The target was a DUF4157 domain-containing protein from Cupriavidus.

Target sequence: MKALRNPRCLLLESRWLVPRHFDGISLGPIVLLRPGVSAGLIAHELVHVRQFWRRPFTHGPRYLLSKAYRQACEVEAYRAQLEAAGRTPSRIANLARYLATKYRLDLDEETAARLLSAVSADDSPP

Starting minibinder: EPFEFPGIDFPSKKEAMKLYNRVLRVAHKEPDGELGEYIAKAMEKIAAAKSDEEYFALIARFFGN

Modelled complex:
């Protein structure tokens, strides 16, 4: 197992820790990664770490209980994934399907694709 | 019985608890600082949980996503 750490994030790369059908998972300030994952997925999960530190005591409950908050969080993370991996129509369509189906959001695939295709003001580096 | 918890499907609550306990045990061995203090505090509260419901509420509070 490989661990990479900075003051605000612990990345754990391990075959053992990641559930069978996932390549990466964020758990607050902890990111679990299967060996060999793409830079796009890493970028996605690091957005969740940033979201956690914006609201360290309420991010978890907000994500669990608010569809609107959860949707905003995942749209931000998938946009970062697309920026890192390349914004191709097929990748947008595939990720839109995941966004619409994996998060219990009352969101259809067409709307998800529009959200992932949009350029965010937060795409600019600080 | 199948169990879903913040975007993760598990075969059961026991499998979910096994994952989280394993991750926390590994993470607890990492060095100090703000992150280490957060993890240690979370583990202390989670270890004191009196029920599965309280366990998963604490996981969601400290590590939810």
């Amino acid at each position: 197992m490989k661990a990479l750490r900075n003051p605000r994030c612990l990345l754990l790369e391990s075959r053992w820790l990641v559930p069978r059908h996932f390549d990466g998972i964020s758990l607050g300030p902890i990111v679990l990664l299967r060996p060999g994952v793409s830079a796009g997925l890493i970028a996605h999960e690091l957005v969740h770490v940033r979201q956690f530190w914006r609201r360290p005591f309420t991010h978890g409950p907000r994500y669990l209980l608010s569809k609107a908050y959860r949707q905003a969080c995942e749209v931000e993370a998938y946009r970062a994934q697309l920026e890192a991996a390349g914004r191709t129509p097929s990748r947008i369509a595939n990720l839109a399907r995941y966004l619409a189906t994996k998060y219990r959001l009352d969101l259809d695939e067409e709307t998800a694709a529009r959200l992932l295709s949009a350029v965010s003001a937060d795409d600019s580096p600080p | 019985e199948p169990f879903e918890f913040p975007g993760i499907d598990f075969p059961s609550k026991k499998e979910a608890m096994k994952l989280y306990n394993r991750v926390l045990r590994v993470a607890h061995k990492e060095p100090d600082g703000e992150l280490g203090e957060y993890i240690a505090k979370a583990m202390e509260k989670i270890a004191a949980a009196k029920s599965d419901e309280e366990y998963f509420a604490l996981i969601a509070r400290f590590f939810g996503n």

However plausible, the structures and binding effects described here were computed, not measured.

## Mutant 1: Arg61Lys

Arg61, in the binder's third helix, only grazed target Pro56, Phe57 and Pro61. With lysine, predicted binding was stronger, and this mutant became the template. Lys61 lay against target Phe57, perhaps because its flexible chain fitted the ring better than arginine with its broad tip.

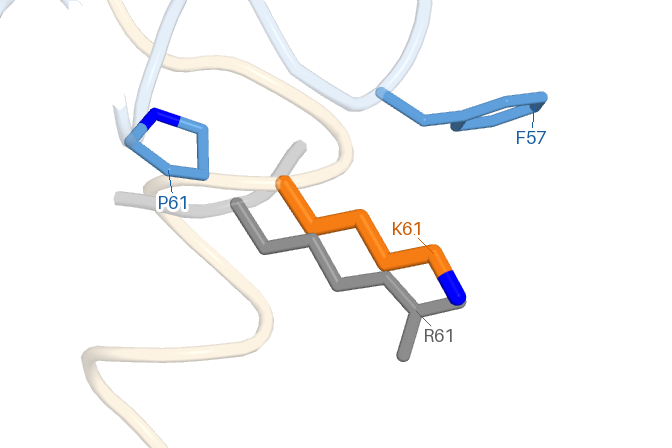
Arg61Lys near target Phe57 and Pro61, with the old side chain gray, the new one orange and target residues blue. Each close-up shows one of several predicted models, with close polar atoms joined by dashes; the text counts only contacts that most of the models share.

## Mutant 2: Ala27Leu

Ala27, in the binder's first helix, made light contact with target Leu10, Leu12 and Ile30. Leucine brought a large predicted loss and was dropped. The binder could no longer be placed reliably, suggesting that this hydrophobic spot lacked room for a bigger side chain.

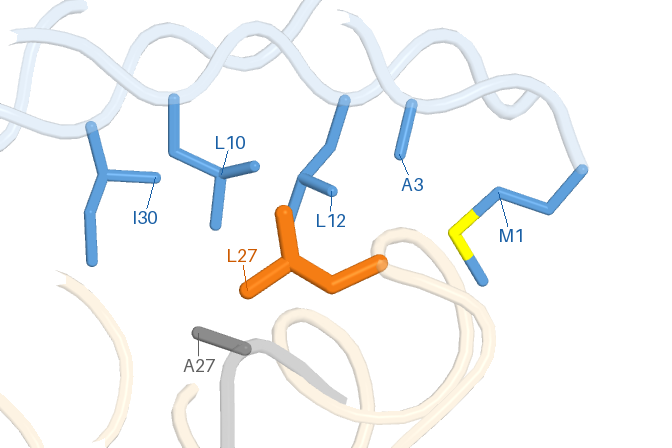
Ala27Leu overlaid on the template's pose, with target Met1, Ala3, Leu10, Leu12 and Ile30.

## Mutant 3: Tyr20Leu and Tyr38Glu

The binder's Tyr20 (first helix) rested on target Leu27, and its Tyr38 (second helix) on target Pro29, Phe52 and Phe57. Predicted binding was much weaker, so the template stayed. No dependable complex emerged. A charge among nonpolar rings was probably costly, but neither mutation was tested alone.

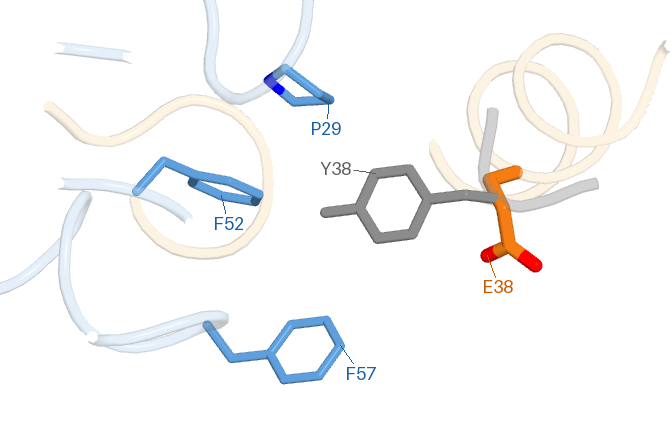
Tyr38Glu overlaid on the template's pose, with target Pro29, Phe52 and Phe57.

## Mutant 4: Gly7Trp

Gly7, in a binder loop, brushed target Phe22. Tryptophan was discarded after a large predicted loss. The binding mode became uncertain, possibly because the loop needed glycine's small size or unusual backbone angles.

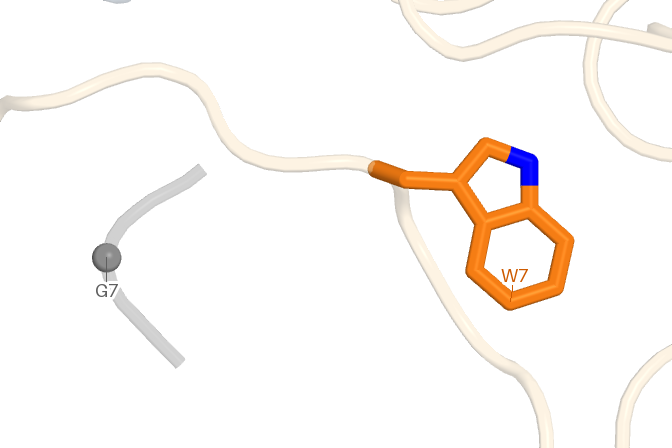
Gly7Trp overlaid on the template's pose, with no target residue close enough to draw.

## Mutant 5: Asp32Gly and Phe62Tyr

Binder loop residue Asp32 formed a salt bridge with target Arg5, while Phe62, in the third helix, leaned on target Phe57. The pair made predicted binding much weaker and was not kept. Its contacts could not be assigned reliably. The lost charge, a looser loop or the added hydroxyl could each have contributed.

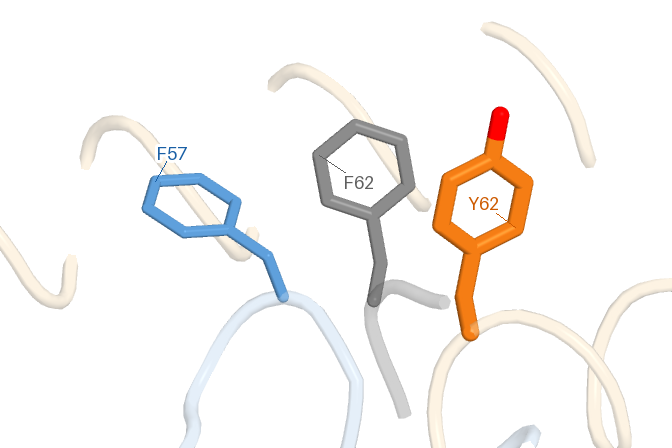
Phe62Tyr beside target Phe57.

## Mutant 6: Gly7Met

Methionine replaced the binder's loop glycine at the edge of target Phe22. A large predicted loss followed, and glycine stayed. As with tryptophan, no clear pose emerged. Trouble with both a flexible chain and a rigid ring suggested a need for glycine, although small replacements were not tried.

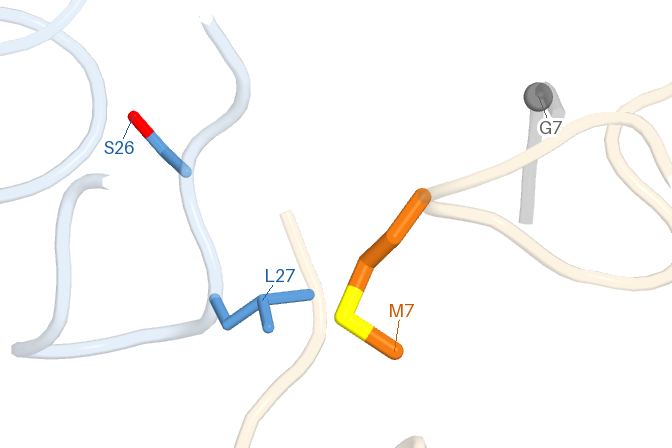
Gly7Met overlaid on the template's pose, with target Ser26 and Leu27.

## Mutant 7: Asn65Leu

Asn65, the binder's last residue, touched target Ser26, His48 and Tyr63 and hydrogen-bonded to His48 and His59. Predicted binding was far weaker with leucine, which was set aside. The complex was poorly defined, plausibly because a hydrocarbon side chain could not hydrogen-bond to the histidines.

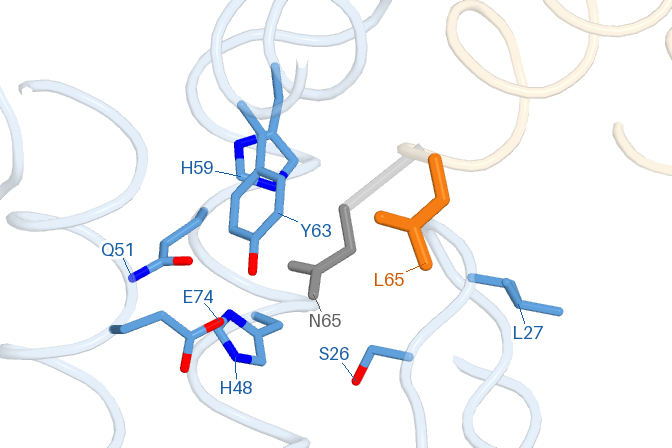
Asn65Leu overlaid on the template's pose, with target residues including Ser26, His48, His59 and Tyr63.

## Mutant 8: Leu24Thr and Ile39Trp

The binder's Leu24 (first helix) skimmed target Ile30, and its Ile39 (second helix) sat against that same residue. The mutations produced a large predicted loss, leaving the template unchanged. No trustworthy pose remained. Tryptophan may have crowded the interface, or threonine may have destabilized its helix.

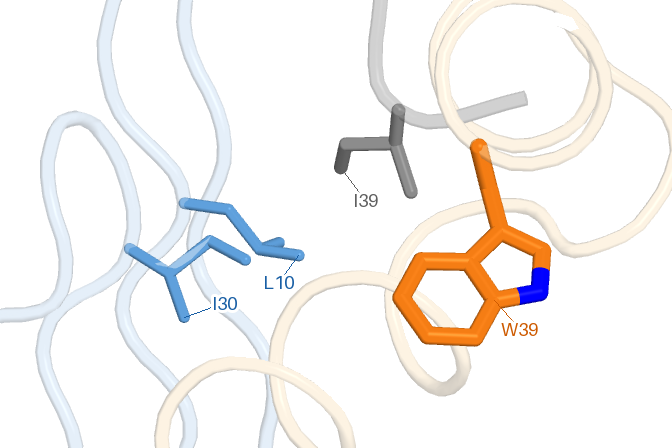
Ile39Trp overlaid on the template's pose, with target Leu10 and Ile30.

## Mutant 9: Glu30Asn and Phe62Tyr

Glu30, ending the binder's first helix, contacted target Ala3 and Leu10 and formed a salt bridge with Arg5; binder Phe62 met target Phe57. Predicted binding was much weaker, and neither mutation was retained. The binder's placement was unresolved. Phe62Tyr, shared with mutant 5, was a suspect, but the shorter, neutral asparagine could also have been responsible.

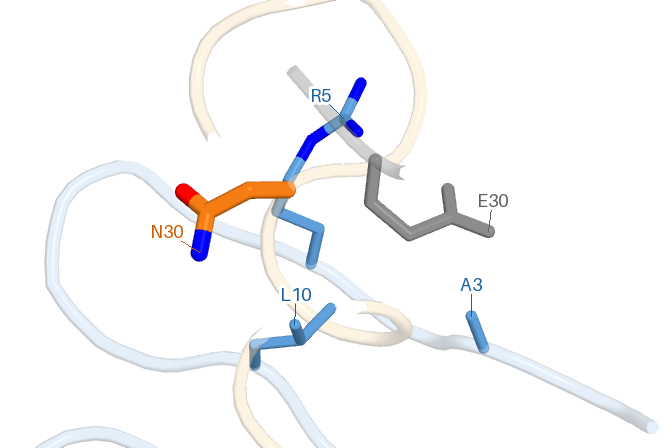
Glu30Asn overlaid on the template's pose, with target Ala3, Arg5 and Leu10.

## Mutant 10: Val26Glu

Val26, in the binder's first helix, nestled against target Met1 and Leu17. The predicted loss with glutamate was large, so valine remained. No reliable interface formed, probably reflecting the cost of taking a carboxylate out of water and placing it against nonpolar side chains.

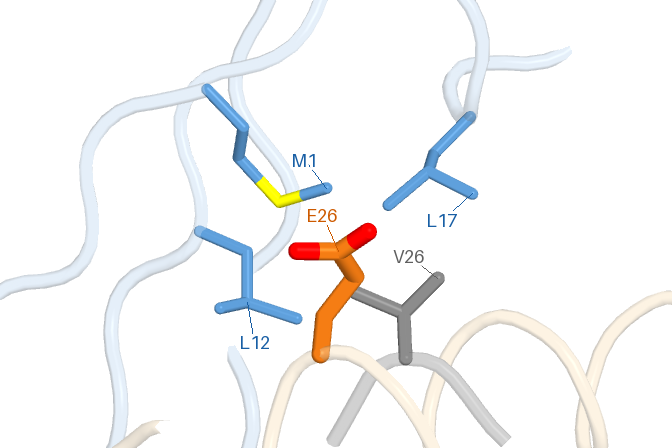
Val26Glu overlaid on the template's pose, with target Met1, Leu12 and Leu17.

## Mutant 11: Arg22Lys and Asp32Phe

Arg22, in the binder's first helix, lay along target Leu17, and binder Asp32 paired with target Arg5. This mutant was dropped for much weaker predicted binding. It had no well-defined pose. Like mutant 5, it removed the Asp32 charge, hinting that the salt bridge mattered, though each mutant carried a second mutation.

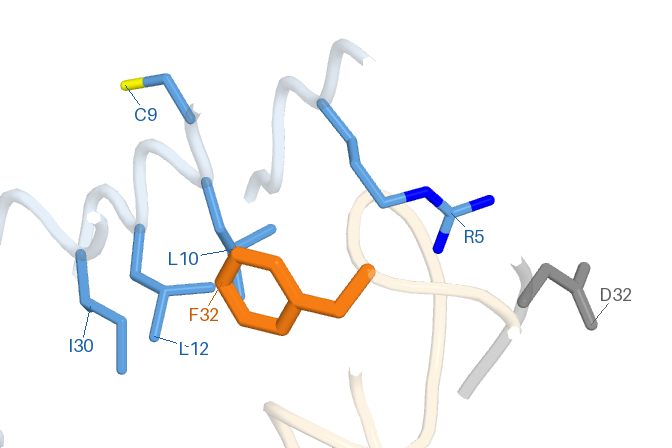
Asp32Phe overlaid on the template's pose, with target Arg5, Cys9, Leu10, Leu12 and Ile30.

## Mutant 12: Val23Leu

Val23, midway along the binder's first helix, contacted target Leu27 and Leu32. Leucine caused a large predicted loss and was not adopted. The binder found no convincing position. Since both residues are hydrophobic, leucine's extra length or different branching was the likely problem.

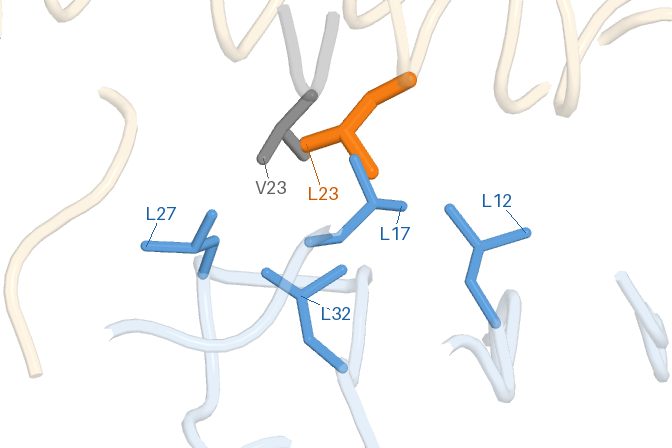
Val23Leu overlaid on the template's pose, with target Leu12, Leu17, Leu27 and Leu32.

## Mutant 13: Asn65Ser

Serine replaced the binder's terminal asparagine, the hydrogen-bond partner of target His48 and His59. Predicted binding became much weaker, and the template stood. Ser65 kept only the contact with target Ser26. Elsewhere, binder Val23 lost target Leu27, and binder Lys61 and Phe62 lost target Phe57. Taken with Asn65Leu, this suggested that the site needed both the reach and the polarity of asparagine.

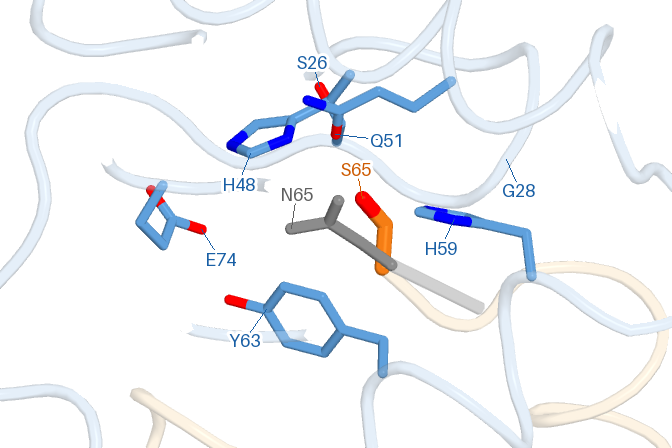
Asn65Ser among target residues including Ser26, His48, His59 and Tyr63.

## Mutant 14: Leu19Trp

Leu19, in the binder's first helix, rested on target Pro19. Tryptophan gave a large predicted gain and joined Lys61 in the template. Trp19 still touched target Pro19, reached Leu27 and Leu32, and hydrogen-bonded to the backbone of Leu17. The indole's broad face and NH group apparently outweighed the packing lost between binder Glu4 and target Arg104, and between binder Val23 and target Leu27.

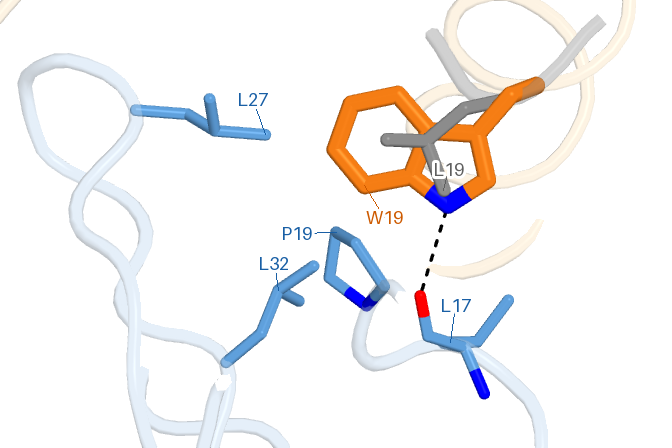
Leu19Trp with target Leu17, Pro19, Leu27 and Leu32.

## Mutant 15: Pro6Met and Pro31Ala

Of these two binder loop prolines, Pro6 touched target Leu64 and Pro31 had no consistent target partner. Predicted binding was stronger, and both mutations entered the template. Met6 contacted target Gly60 and Leu64, while Ala31 grazed target Leu10. Binder Glu30 picked up target Met1 and renewed its salt bridge with Arg5, whereas binder Phe5 lost target Leu64. Methionine's reach or a freer backbone beside Glu30 may have helped, but the effects were not separated.

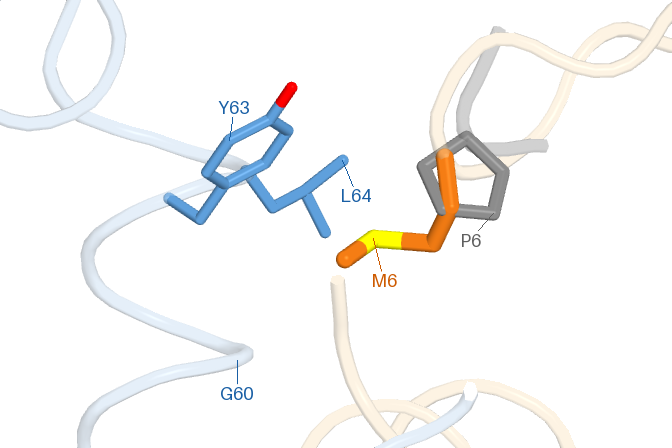
Pro6Met with target Gly60, Tyr63 and Leu64.

## Mutant 16: Glu30Gln

Binder Glu30 now touched target Met1, Ala3, Leu10 and Leu12, and held Arg5 through a backbone hydrogen bond and a salt bridge. Glutamine left predicted binding essentially unchanged, so the template kept glutamate. Gln30 exchanged the salt bridge for a hydrogen bond and preserved the other contacts, suggesting that length and hydrogen bonding mattered more than charge.

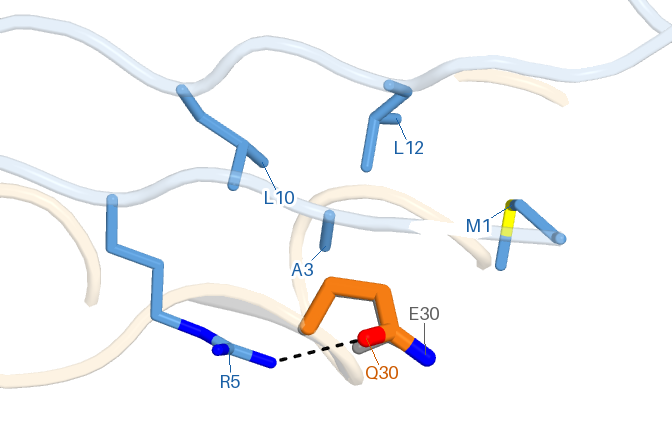
Glu30Gln with target Met1, Ala3, Arg5, Leu10 and Leu12.

## The final design

The best design was mutant 15, carrying Pro6Met, Leu19Trp, Pro31Ala and Arg61Lys. Its modelled interface was well defined, and its predicted binding was much stronger than that of the starting minibinder.

Final sequence: EPFEFMGIDFPSKKEAMKWYNRVLRVAHKEADGELGEYIAKAMEKIAAAKSDEEYFALIAKFFGN

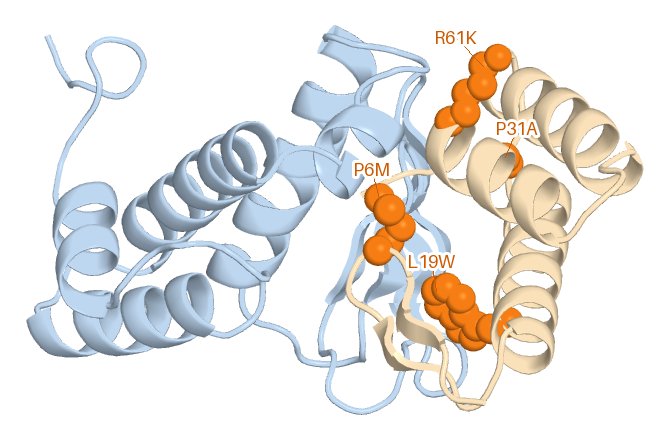
The final complex, with the target pale blue, the binder pale orange and side chains that differ from the start as orange spheres.

## What the target wanted from a binder

The predictions favored closely fitted hydrophobic side chains over the target's Leu27, Ile30 and Leu32. Tryptophan at binder position 19 gave the clearest predicted gain, combining wider coverage with a hydrogen bond. Nearby, the binder did best with compact, nonpolar Val23, Val26 and Ala27.

Around that core, the predictions favored binder Lys61 against target Phe57, binder Asn65 against target His48 and His59, and glutamate or glutamine at binder position 30 beside target Arg5. The binder's Met6 and Ala31 were favored as a pair. Its Tyr20, Asp32, Tyr38, Ile39 and Phe62 seemed worth keeping, though they were changed only in double mutants.

The binder changes to avoid, according to the predictions, were extra bulk at positions 7, 23 and 27, a negative charge at 26, and a shorter or nonpolar side chain at 65.